# A nanobody against the UPF0235 protein DRG39_03275

The target, UPF0235 protein DRG39_03275 from a Deltaproteobacteria bacterium: MALLRVRVIPKASKQQIIREGDRVKIKLVSPPQDGRANKELKQLLSKRLKIPKSNIKIVSGEHFREKNISIHGLSLEEILERLG

The starting nanobody, numbered sequentially along its chain: QVQLQESGGGLVQPGGSLRLSCAASGRIGSNYVSSWFRQAPGKEREFVAVANWKEDITFYADSVQGRFTVSRDDAKNTVYLQMNSLKPEDTAVYYCAIEAYTSGGGPGYYWGQGTQVTVSA

Folding the sequences together gives this model.
Amino acid sequence: MALLRVRVIPKASKQQIIREGDRVKIKLVSPPQDGRANKELKQLLSKRLKIPKSNIKIVSGEHFREKNISIHGLSLEEILERLG
Amino acid sequence: QVQLQESGGGLVQPGGSLRLSCAASGRIGSNYVSSWFRQAPGKEREFVAVANWKEDITFYADSVQGRFTVSRDDAKNTVYLQMNSLKPEDTAVYYCAIEAYTSGGGPGYYWGQGTQVTVSA
Repeated sequence: MALLRVRVIPKASKQQIIREGDRVKIKLVSPPQDGRANKELKQLLSKRLKIPKSNIKIVSGEHFREKNISIHGLSLEEILERLG
Repeated sequence: QVQLQESGGGLVQPGGSLRLSCAASGRIGSNYVSSWFRQAPGKEREFVAVANWKEDITFYADSVQGRFTVSRDDAKNTVYLQMNSLKPEDTAVYYCAIEAYTSGGGPGYYWGQGTQVTVSA
């Protein structure tokens, strides 16, 4: 199990993943309301990392831009390599 | 309205221990998320630890894994950071943060003012 640190930017014009040192900035198209950005975030990570959404959990920051995401099945190095 | 106050910082020799406390004023329940961060002069604020008390999940930064432990005392509405085997590199202002739902509103995210930890011979 690895912890990915993420800063989310909702309402962006397109999806984008930008590595910023030990954390990742993720631009999402969805608005933040009603959990829509969080749903898009999990879908994006699931597709990019090729893991089930059930292996992705928001540990902290569910309602805030700064989030810690637990990911089962990959090391942090593997996660960053696949996102990068 | 929740306010957080850190305490327990100070000057300690390398190899020593400190326990930081983060006391919350107001109701935060038992299913909150608590985090610790630190900031050394001239550096960005750095993640130290997170505990999701609802899911019973805890993570530590690699630099503190095996040396630092998060715990809580619900009767005192307080979260702790036990810091063992301290190194000069651990010198920083330490901040706690709590993410909790309040009974009259939506989710809240609260920060303390910080407590200084200095590790030097």

The target's site comprised strand residues M1 to L3, K57 to S60, E66, N68 and S70, together with the loop from G61 to F64. The binder's CDR2 lay against the strands, helped by V33 from CDR1 and F47 from the framework, while CDR3 met the loop.

All structures and binding effects were computed from modelled interfaces, not measured. Each candidate was built from the best design so far, the template, and compared with it.

## V50Y

V50Y was flagged for a large predicted loss of affinity. The binder's V50, in CDR2, had rested against the target's V59, and with tyrosine no reliable pose emerged. The ring was probably too large for that space.

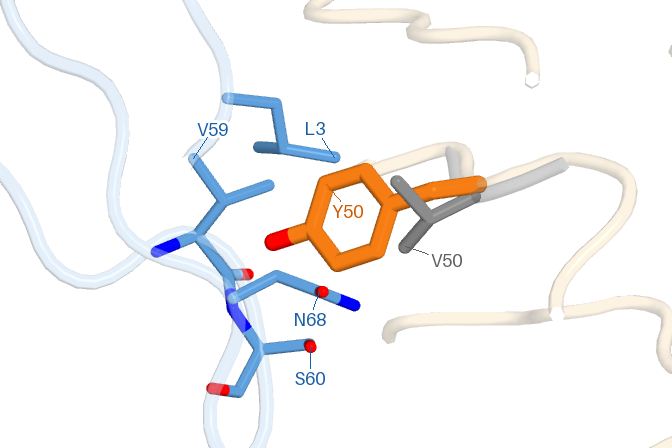
V50Y, laid onto the earlier pose near target L3, V59, S60 and N68, with the old side chain gray, the new one orange and target residues blue. In every panel, a dashed line is a polar contact in that particular model; only those that persist from model to model count as bonds in the text.

## E55G, I57A and F59L

The computed call for E55G, I57A and F59L was a heavy loss. In CDR2, E55 had formed a salt bridge with target K57, I57 had touched target V59, and F59 had covered target M1, A2, L3 and S70. Shrinking all three left no dependable pose, plausibly because too much contact surface disappeared.

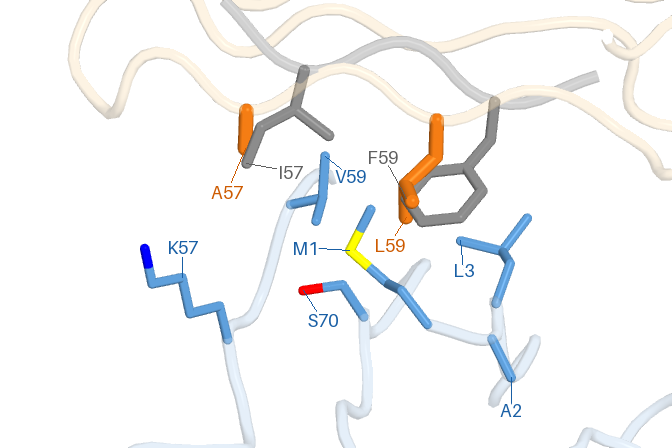
F59L and I57A beside target M1, A2, L3, K57, V59 and S70.

## P107Y and Y109R

Modelling P107Y with Y109R suggested better binding. In CDR3, the new tyrosine reached target F64 as well as H63, while arginine preserved position 109's contact with F64. The binder's E99 gained contact with target S60 but lost its hydrogen bond to the E62 backbone, and its packing on G61 and that of Y101 on H63 also lapsed. Neither change could be credited alone. The pair entered the template.

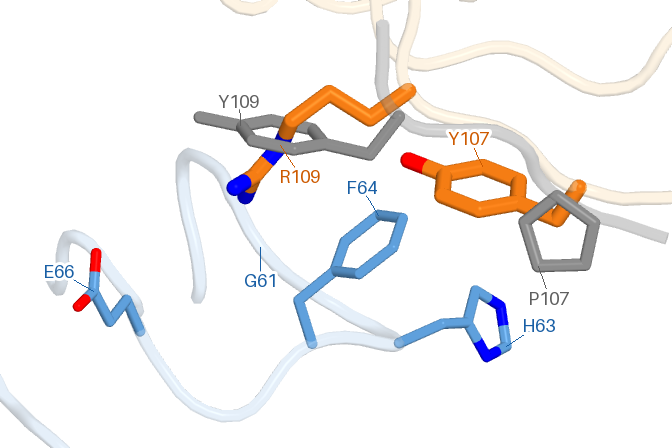
P107Y and Y109R with target G61, H63, F64 and E66.

## I57R, F59I and Y101M

When I57R, F59I and Y101M were introduced, the predicted complex was much weaker. Arginine brought a positive charge close to target K57, probably repelling it. Isoleucine reached only target M1 and V59, and methionine gave up Y101's hydrogen bond to target H63. The binder also lost the E55 salt bridge and N52's hydrogen bond to the target's V59 backbone. A new bond from R109 to the target's E66 backbone did not compensate.

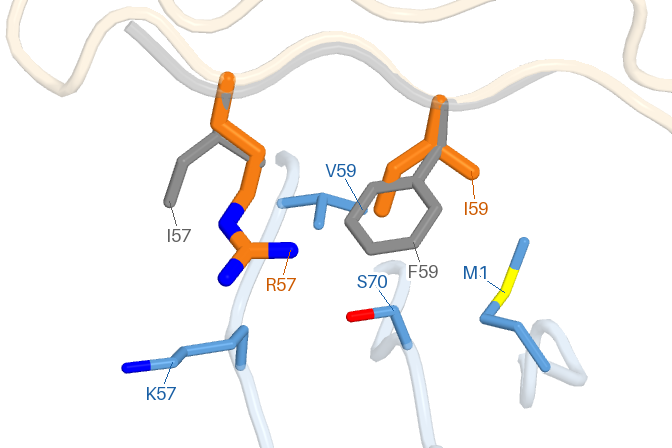
F59I and I57R near target M1, K57, V59 and S70, with the old binder laid onto the new pose.

## E55L

The modelled grip of the E55L variant tightened, and the change was kept. Leucine replaced the salt bridge to target K57 with simple packing against it. Lysine has a hydrocarbon stem that can suit a nonpolar neighbour, and an exposed salt bridge may earn little because both charges are already well solvated.

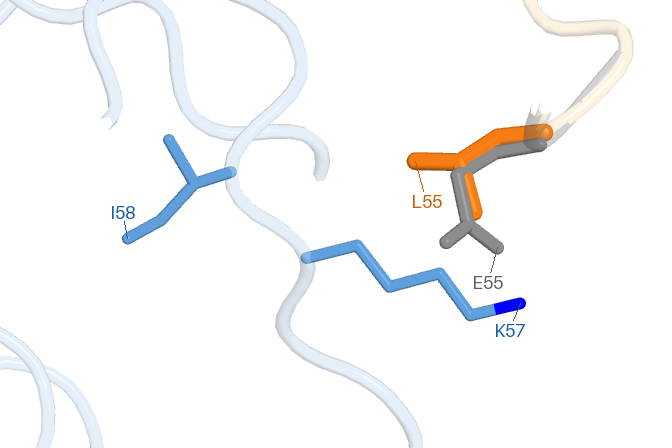
E55L beside target K57 and I58.

## L55N, I57V and E99Q

With L55N, I57V and E99Q, predicted recognition was far poorer than in the template, and the binder could not be placed reliably. The changes altered the side chains meeting target K57 and V59 and neutralized E99, which had hydrogen-bonded to the target's G61 backbone. Their separate costs remained unknown.

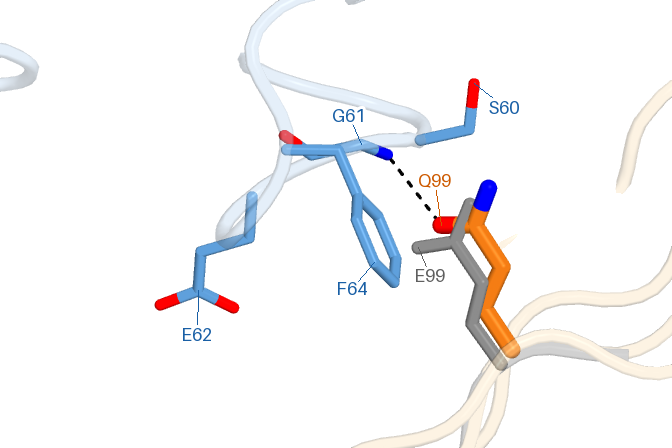
E99Q with target S60, G61, E62 and F64.

## E99D

E99D drew a flag for a possible loss of affinity. Glutamate had lain against target S60 and F64 while bonding to the G61 backbone, whereas aspartate only grazed G61 and F64. With the same charge but one less methylene group, it apparently fell short of the loop.

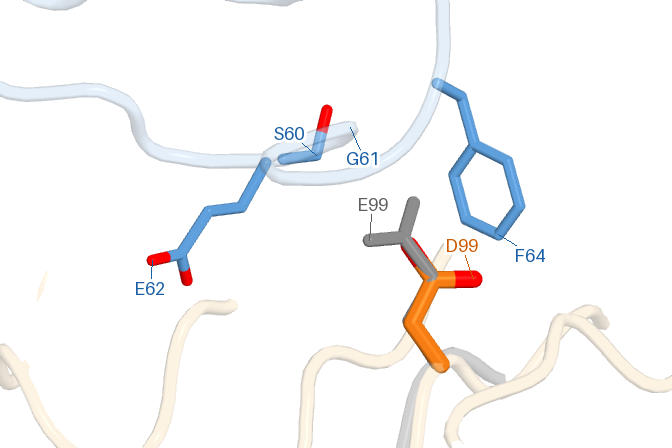
E99D facing target S60, G61, E62 and F64.

## Y107T and R109F

For Y107T with R109F, the prediction was a loss. Threonine still met target H63 and F64, and phenylalanine still met F64. The binder's E99 exchanged its contact with target S60 for a bond to the E62 backbone. Such similar contacts did not explain the result.

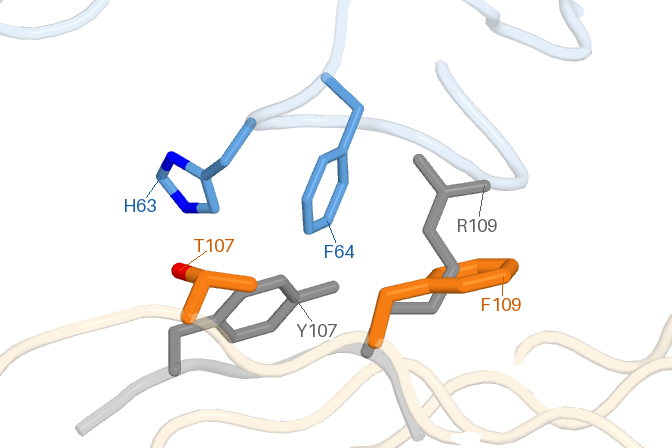
Y107T and R109F beside target H63 and F64.

## V50I, Y101V and Y107P

The calculation for V50I, Y101V and Y107P pointed to better binding, and this candidate became the template. Isoleucine stayed against target V59, perhaps filling the space more fully. Valine, like the tyrosine it replaced, hardly reached target H63, and the restored proline touched H63 but not F64.

Two hydrogen bonds to the target's backbone appeared, from E99 to E62 and from R109 to E66. A better seated CDR3 may have contributed, though no change was isolated.

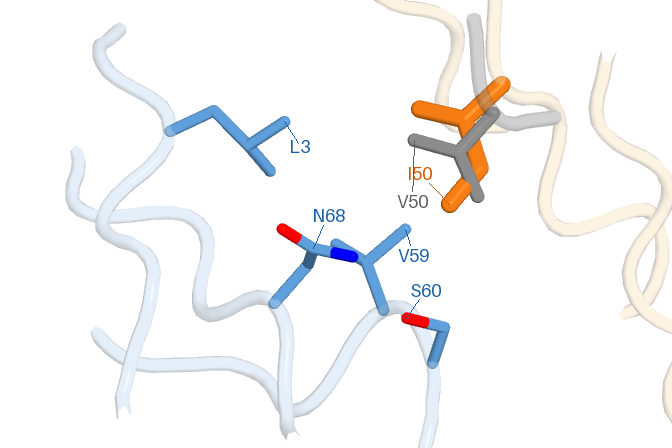
V50I among target L3, V59, S60 and N68.

## E99H

Once E99H was introduced, the modelled complex was far weaker. Histidine kept the bond to the target's G61 backbone but lost the bond to E62 and the packing on S60 and F64. The binder's R109 also released target E66. A ring presumably could not reproduce the reach and paired oxygens of glutamate.

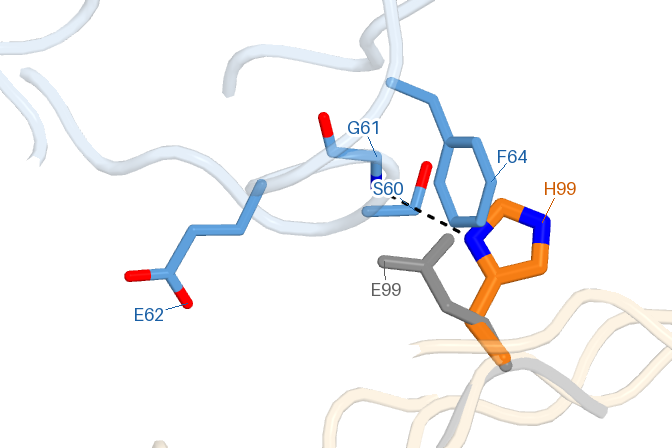
E99H with target S60, G61, E62 and F64.

## L55G and F59K

With L55G and F59K, the predicted grip loosened sharply, and no convincing pose remained. L55 had only brushed target K57 and I58 in this template, whereas F59 had covered target M1, A2, L3 and S70. Lysine on that largely nonpolar patch was the likelier cause, although glycine could also have made CDR2 too flexible.

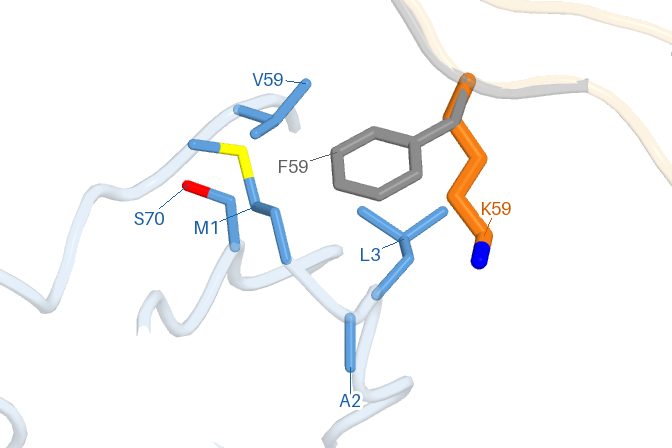
F59K, laid onto the earlier pose near target M1, A2, L3, V59 and S70.

## E99D and P107D

In the E99D and P107D variant, computed recognition fell far below the template's. D99 lost both backbone bonds and scarcely reached target S60 and G61, echoing the earlier aspartate. D107 met target F64 instead of H63, setting a charge against an aromatic ring, which may have added to the cost.

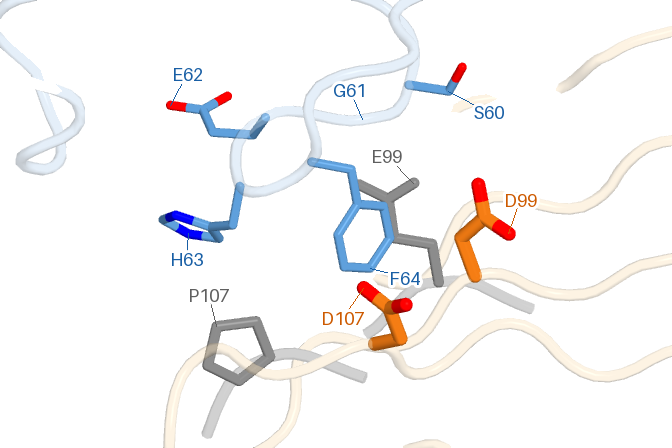
E99D and P107D along target S60, G61, E62, H63 and F64.

## I50F

The flag on I50F was a large expected loss of affinity. Phenylalanine touched more of the target, adding S60 and N68 to V59, but the binder's E99 lost its bond to the target's E62 backbone. As with tyrosine, the ring probably crowded the interface, so more contact did not mean a better fit.

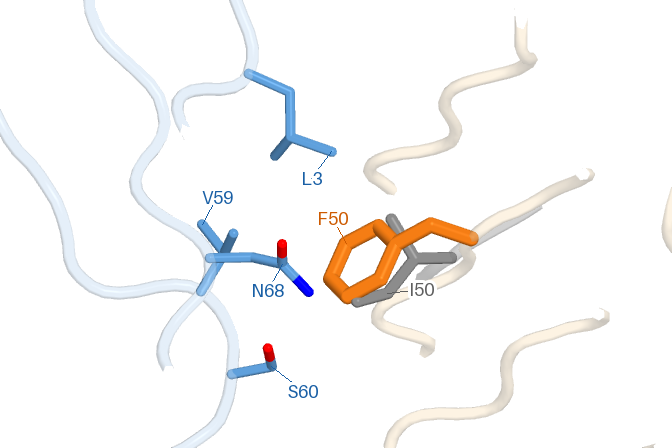
I50F among target L3, V59, S60 and N68.

## F59Y and P107I

F59Y with P107I was called a loss in predicted binding. Tyrosine retained target M1, A2 and L3 but not S70, while isoleucine added target F64 to H63. The binder's I57 gained target M1, and E99 again lost its bond to target E62. Either the added hydroxyl or the removal of the rigid proline could have disturbed the fit.

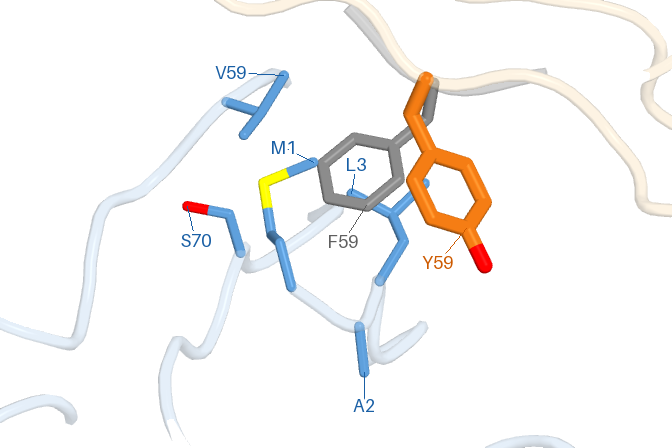
F59Y beside target M1, A2, L3, V59 and S70.

## L55D and G108W

Modelling L55D with G108W suggested much poorer binding. Leucine had lightly touched target K57 and I58, and glycine target F64, but neither replacement held a steady contact. The pose shifted, bringing the binder's I50 onto target L3 and its D62 onto target M1. Meanwhile, I57 left target V59, and E99 lost target S60 and the G61 bond. Tryptophan's bulk may have forced the move.

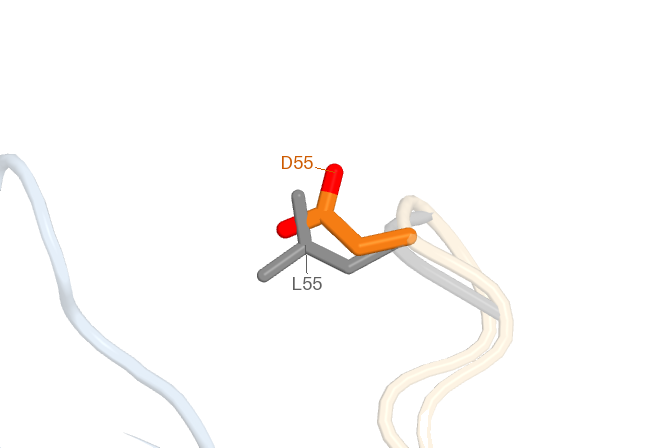
L55D, with the old binder laid onto the new pose and no target residue close enough to draw.

## V33S, I50V and R109Q

When V33S, I50V and R109Q were combined, the computed complex was much weaker. Serine only skimmed target S60, where V33 had packed. Valine still met target V59, and glutamine kept F64 but lacked arginine's bond to the E66 backbone. The binder's I57 also left target V59, and E99 shifted its packing from target S60 to G61. Several small losses plausibly added up.

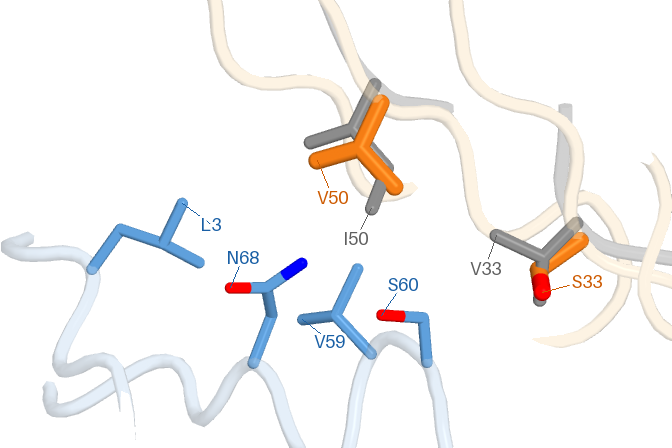
I50V and V33S near target L3, V59, S60 and N68.

## The resulting design

The best design overall carried V50I, E55L, Y101V and Y109R, with proline back at 107. It was predicted to bind far better than the starting nanobody, through a confidently modelled interface.

Its sequence: QVQLQESGGGLVQPGGSLRLSCAASGRIGSNYVSSWFRQAPGKEREFVAIANWKLDITFYADSVQGRFTVSRDDAKNTVYLQMNSLKPEDTAVYYCAIEAVTSGGGPGRYWGQGTQVTVSA

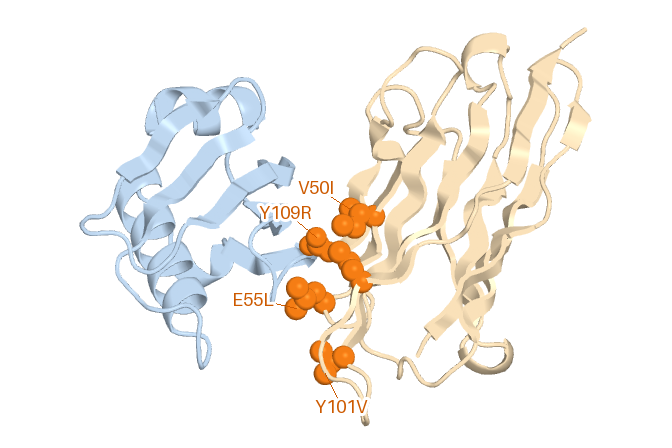
The final complex, with the target pale blue, the binder pale orange and side chains that differ from the start as orange spheres.

## What this target wants from a binder

Along the strands, the predictions favored closely fitted nonpolar side chains. The binder's F59 covered target M1, A2, L3 and S70, with F47 also on L3. I50 and I57 met target V59, N52 bonded to its backbone, and V33 lay on target S60. Position 50 suited a branched aliphatic residue, and at 55 leucine was preferred to glutamate despite the lost salt bridge.

At the loop, the predictions favored long polar side chains able to reach the target's backbone: glutamate at 99 for G61 and E62 and, less certainly, arginine at 109 for E66. Both also packed on target F64, while P107 rested on target H63.

The clearest changes to avoid were aromatic rings at 50 and aspartate or histidine at 99. Replacing F59, placing a positive charge near target K57, enlarging G108 and shrinking V33 were also disfavored, but only in combination with other changes.